# A nanobody against an Imm10 family immunity protein

The surface covered by this nanobody combines a face of β-strands, bearing aromatic and aliphatic side chains, with neighbouring loops rich in proline and acidic residues. It belongs to an Imm10 family immunity protein from Enterobacterales. All structures and binding changes below came from a computational model judging predicted interfaces, and none was measured.

Target sequence: MSDMESVVRFSANFINCYTEDDVPVIGIGDDPNEPEHYIIISQFIDIDESIDESIGFQGHFFDAEVSNAISKLELNKNQLLINIKSDKMEKIKAHKIHIKIDVSKEKFQLLIEYIQNIFSQSTVVIEITNT

Starting nanobody: QVQLVESGGGSVQAGGSLRLSCAASGYTRSIFATAWFRQAPGKGDERVAVILKVFGGTNYADSVKGRFTISQDNAKNTVYLQMNSLKPEDTALYYCASRSYASSGGPYDNWGQGTQVTVSS

Residues are numbered sequentially along each chain, without an antibody numbering scheme. Every edit was made in the binder.

## CDR2 on the strand face and the Pro32–Pro35 loop

V54L was predicted to weaken binding sharply. The binder's Val54 had rested against target Val25 and Ile40 while its backbone hydrogen-bonded to Asn16, but the mutant could not be placed reliably. Leucine is just as hydrophobic, so its extra length or different branching probably fitted poorly.

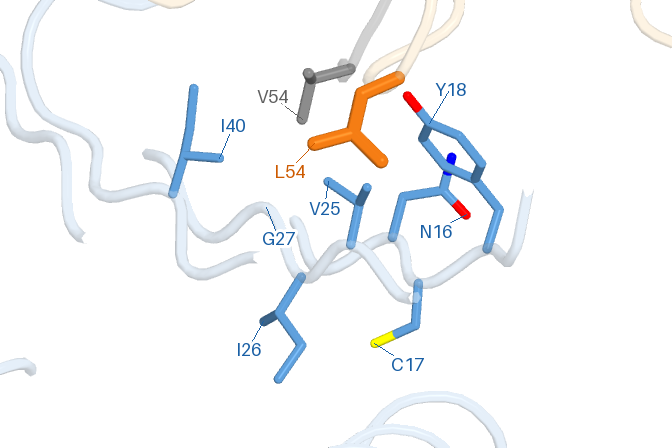
V54L near target Asn16, Val25 and Ile40, with the old side chain gray, the new one orange and target residues blue. Only one of the repeated predictions is pictured each time, with dashes for its possible hydrogen bonds; a bond that most other predictions lack is treated as absent in the text.

With L52G+G57P, the nanobody was far less likely to bind, by the model, and had no dependable pose. Binder Leu52 had leaned on target Pro35, and Gly57 had made a backbone-to-backbone hydrogen bond with target Pro32. Glycine removes a hydrophobic side chain, while proline restricts the backbone and lacks an amide hydrogen; either could have been responsible.

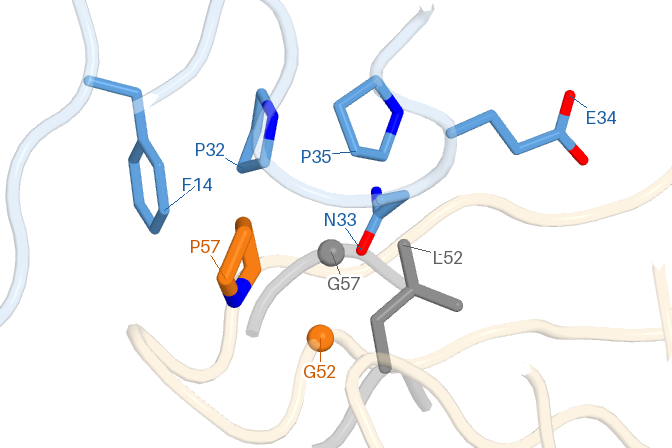
L52G+G57P beside the target loop from Pro32 to Pro35.

G57E alone also greatly weakened predicted binding. No trustworthy complex emerged to show what became of the hydrogen bond to target Pro32. The turn may need glycine's flexibility, or the new charge may have been unwelcome near the target's Glu34.

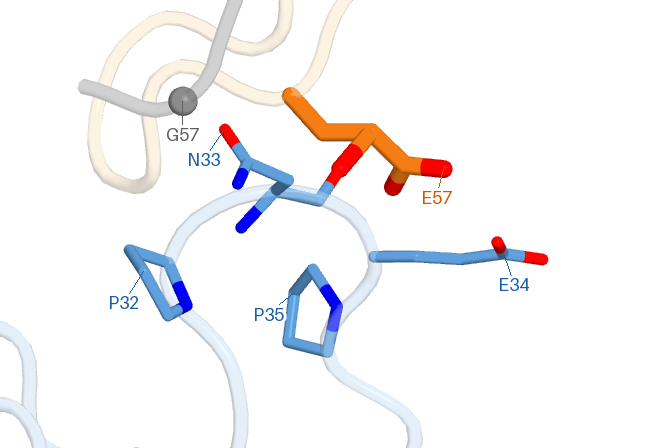
G57E with target Pro32, Asn33, Glu34 and Pro35.

L52S made binding less likely, by the model. Serine touched target Asn33 instead of Pro35, and the binder's Val54 and Phe55 lost their respective contacts with Val25 and Ile40. New contacts from binder Arg29 and Lys53 evidently did not compensate, suggesting that a larger side chain at 52 helps seat CDR2.

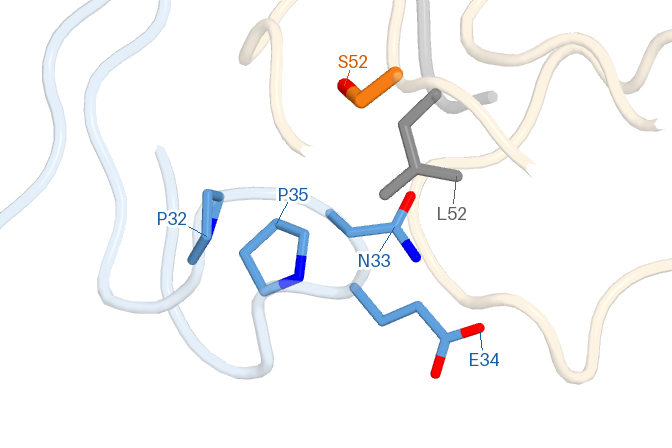
L52S next to target Asn33 and Pro35.

A steep loss of binding was predicted for F55E. The binder's Phe55 had nestled among target Phe14, Gly27, Ile28, Pro32, Pro35, Tyr38 and Ile40, where strands and loop meet. The mutant's placement was uncertain, plausibly because burying a carboxylate in such nonpolar surroundings is costly.

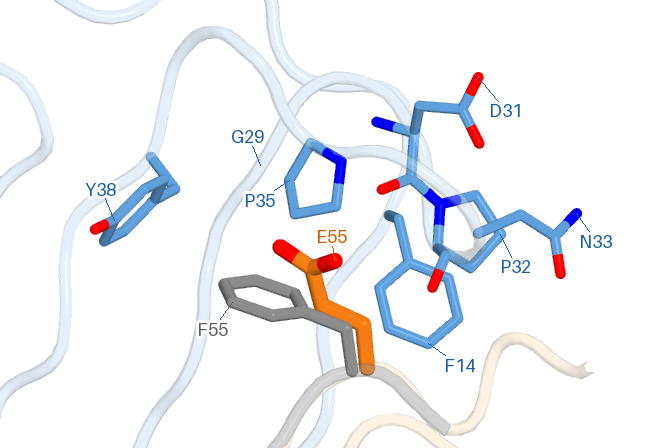
F55E laid onto the earlier design's pose, among target Phe14, Pro32, Pro35 and Tyr38.

F55I likewise left the nanobody much less likely to bind, by the model, with no reliable docking. Isoleucine kept the hydrophobic character, so that alone appeared insufficient. A flat ring probably matches the target's aromatic and proline rings better than a shorter, branched chain.

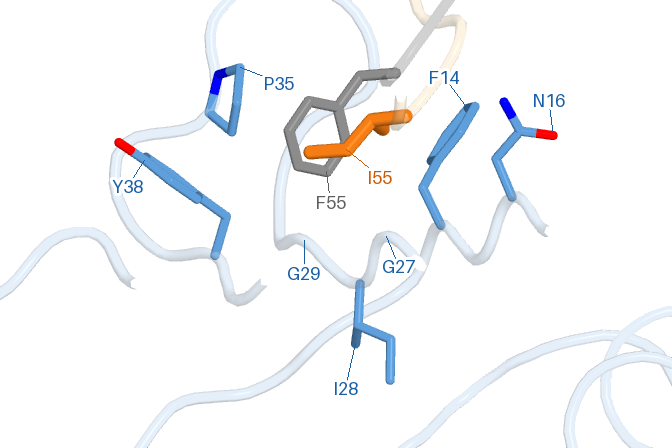
F55I near target Phe14, Gly27, Ile28, Pro35 and Tyr38.

G56A was predicted to strengthen binding. Glycine had only grazed target Pro32, and alanine added a faint contact with Asn16. So little contact hardly explains the gain, though alanine may have steadied the loop. This mutant became the best design so far.

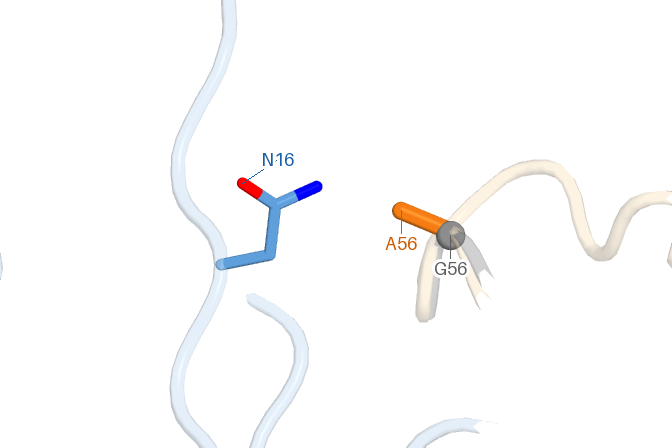
G56A beside target Asn16.

Building on it, L52W+A56E strengthened predicted binding further. Trp52 kept leucine's contact with target Pro35 and extended to Asn33, while Glu56 merely brushed Asn16. The pose shifted: binder Asn59 gained hydrogen bonds to Glu34 and the backbone of Asn33, and binder Phe32 traded Pro35 for Ile40. Binder Phe55 lost Ile28, and Gly57 lost its hydrogen bond to Pro32.

A broad indole suits a proline surface, but the edits came together, so neither could be credited alone. Both were carried forward in the best design so far.

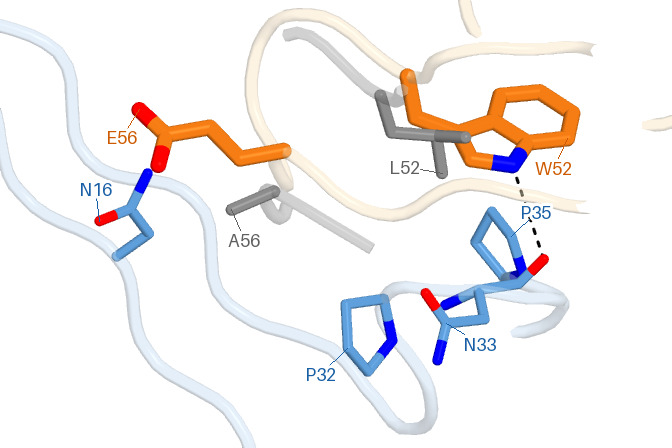
L52W+A56E with target Asn16, Pro32, Asn33 and Pro35.

## CDR3 around Gln58–Asp63, and the neighbouring CDR2

Y101L was predicted to weaken binding. Tyrosine had only skimmed target Asp63 and Ala64, whereas leucine settled against Ile40, and binder Arg47 gained a salt bridge to Glu34. However, binder Ala102 lost its hold on Tyr38 and Gln58, and Ser104 lost its backbone hydrogen bond with His60. Tyr101 may therefore matter mainly for shaping CDR3.

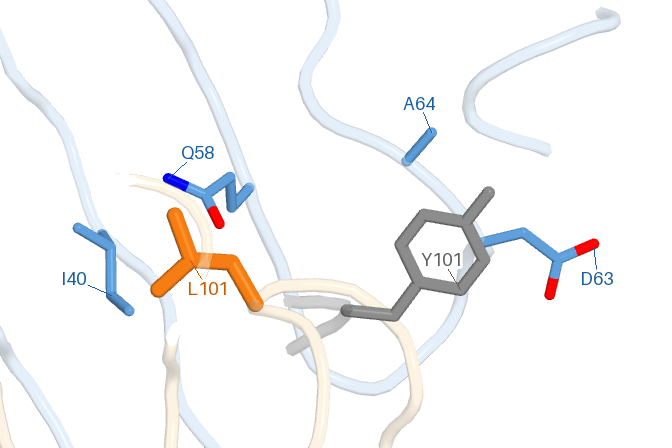
Y101L among target Ile40, Gln58, Asp63 and Ala64.

By the model, V54P+S103R was far less likely to bind, and its position on the target was unresolved. Proline could have disrupted binder Val54's backbone hydrogen bond to Asn16 or its fit against Val25 and Ile40. Arginine replaced a small serine lying against target Asp63, but whatever charge attraction it offered did not rescue the pair.

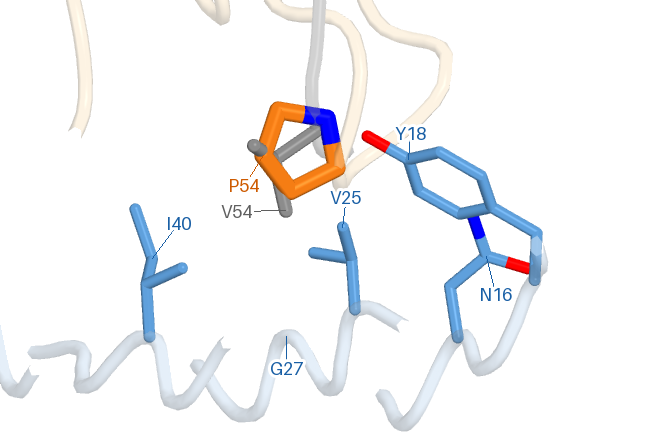
V54P near target Asn16, Val25 and Ile40.

G57M+R99W brought a large predicted loss of binding and no credible complex. By then binder Gly57 lay only lightly against target Pro32 and Asn33, and Arg99 scarcely reached Tyr38, so lost contacts explain little. The result was consistent with a need for glycine at 57, although the tryptophan could also have disturbed CDR3.

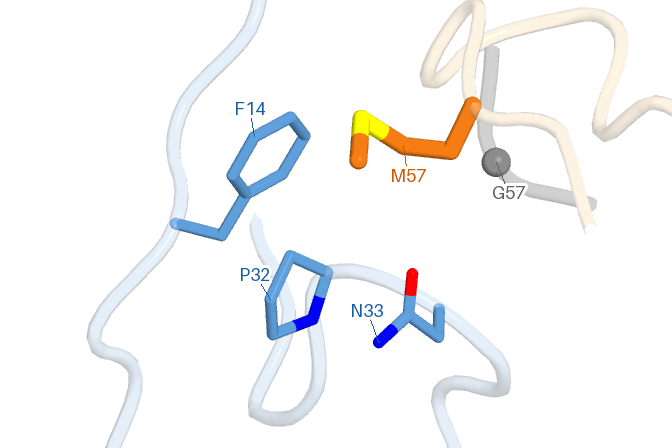
G57M beside target Phe14, Pro32 and Asn33.

Weaker binding was predicted for A102H+S104N. Binder Ala102 had sat against target Gln58 with its backbone hydrogen-bonded to Tyr38, and Ser104 had paired its backbone with that of His60. Histidine only grazed Asp63, and asparagine found no lasting partner. One or both larger side chains probably kept the backbone from approaching closely.

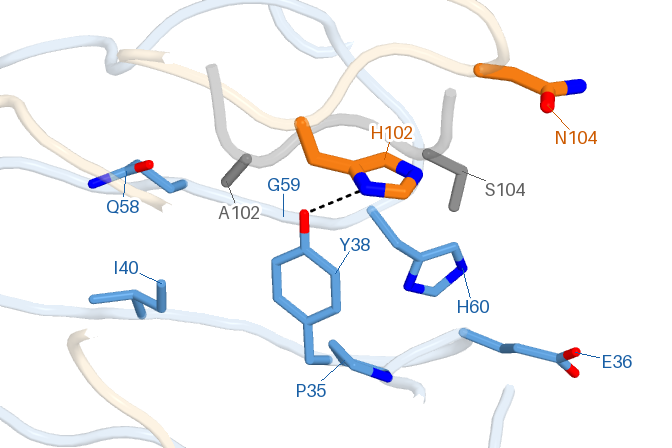
A102H+S104N near target Tyr38, Gln58 and His60.

## The rim of Tyr38 and the His60–Asp63 loop

F55H was predicted to weaken binding severely. In the best design so far, binder Phe55 lay among target Phe14, Pro32, Pro35 and Tyr38. The mutant adopted a different pose, with histidine against Phe44, Asp46 and Glu49 and hydrogen-bonded to Glu49. A smaller, polar ring apparently could not hold the original site.

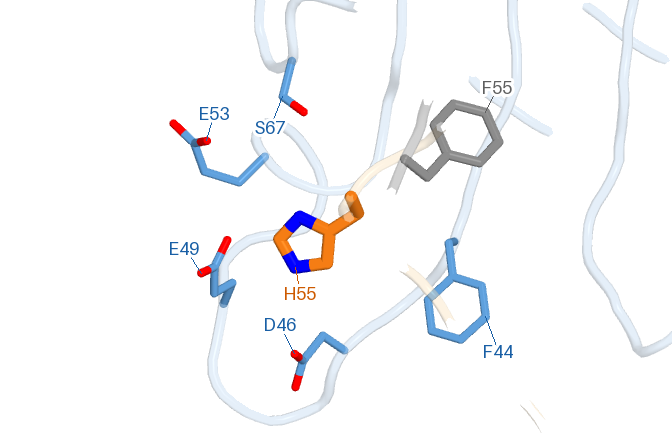
F55H near target Phe44, Asp46 and Glu49, with the old binder laid onto the new pose.

S103F left predicted binding essentially unchanged. Phenylalanine retained serine's contact with target Asp63 and added Phe61 and Phe62. There was evidently room for a ring, but the added contact brought no clear benefit, and the edit was not kept.

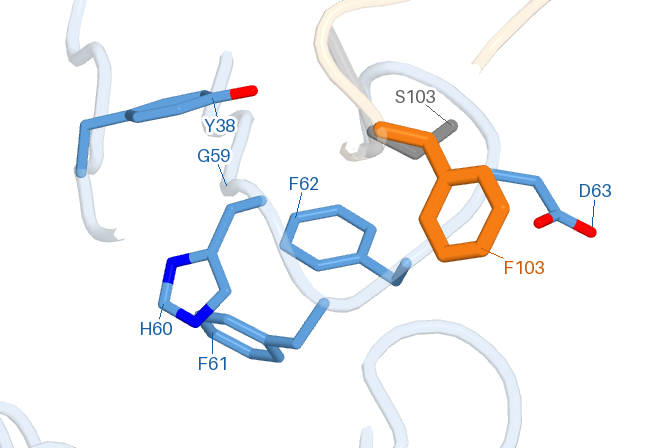
S103F against target Phe61, Phe62 and Asp63.

The G57E+S103R mutant was much less likely to bind, by the model, and could not be docked with any certainty. Its edits fell beside target Pro32 and Asp63, respectively. G57E had already been damaging in the starting design and might account for the loss; S103R was never tested alone.

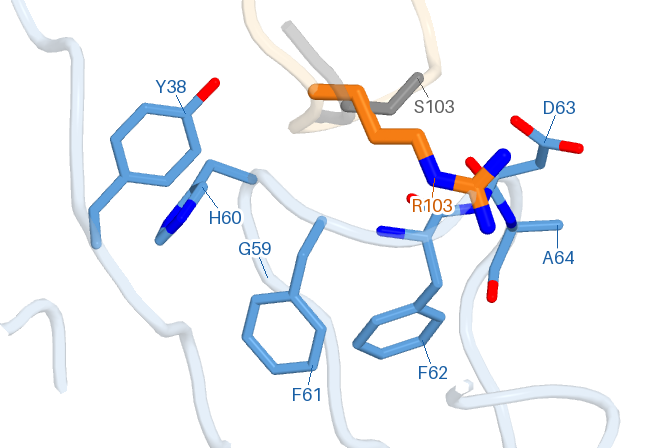
S103R laid onto the earlier design's pose, near target His60, Phe62 and Asp63.

For F55L, predicted binding fell a long way and no stable placement emerged. Like isoleucine, leucine offered a nonpolar side chain without a ring to meet target Phe14, Pro35 and Tyr38. This reinforced the inference that the site needs both aromatic shape and hydrophobicity.

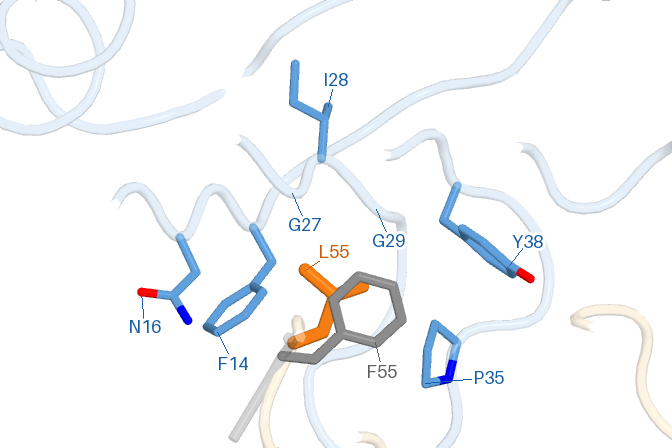
F55L among target Phe14, Gly27, Pro35 and Tyr38.

F32W, in CDR1, was predicted to weaken binding greatly. Tryptophan lay against target Tyr38 and Ile40 just as phenylalanine had, so the contacts do not explain the loss. The larger ring may have crowded the neighbouring binder loops.

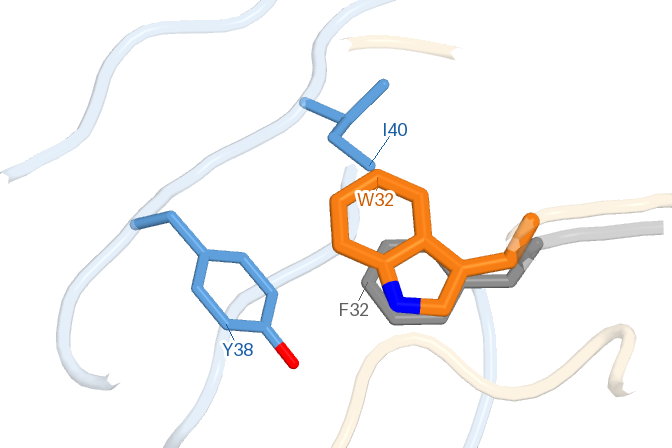
F32W against target Tyr38 and Ile40.

## What the target wants from a binder

The best design overall carried L52W+G56E relative to the start, with position 56 reached by way of alanine. It was far more likely to bind than the starting nanobody, by the model, although confidence in its interface was only moderate.

Final nanobody: QVQLVESGGGSVQAGGSLRLSCAASGYTRSIFATAWFRQAPGKGDERVAVIWKVFEGTNYADSVKGRFTISQDNAKNTVYLQMNSLKPEDTALYYCASRSYASSGGPYDNWGQGTQVTVSS

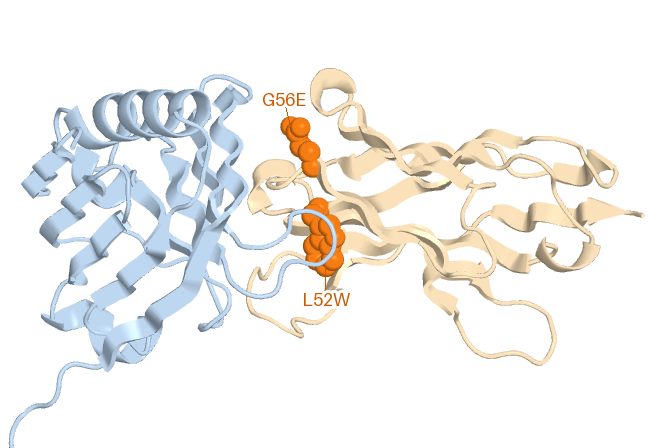
The whole final complex, with the target pale blue, the binder pale orange and side chains that differ from the start as orange spheres.

The predictions favored an interface centred on CDR2. Binder position 55 needed phenylalanine among target Phe14, Pro32, Pro35 and Tyr38; charged, polar and aliphatic replacements all fared badly. Beside it, they favored compact valine at 54 against Val25 and Ile40, glycine at 57, and phenylalanine over tryptophan at 32. Position 52 did best with tryptophan across Asn33 and Pro35, accompanied by glutamate at 56, and poorly with serine.

Around this core, the modelled interface included a salt bridge from binder Lys53 to target Glu20 and hydrogen bonds from binder Thr58 and Asn59 to the Asn33–Glu34 segment, none probed by direct edits. In CDR3, the predictions favored keeping Tyr101 and the small Ala102 and Ser104, whose backbones bonded to target Tyr38 and His60, while position 103 accepted serine or phenylalanine. They argued against adding bulk at 32, 54 or 57, and against trading those CDR3 backbone hydrogen bonds for a new hydrophobic contact.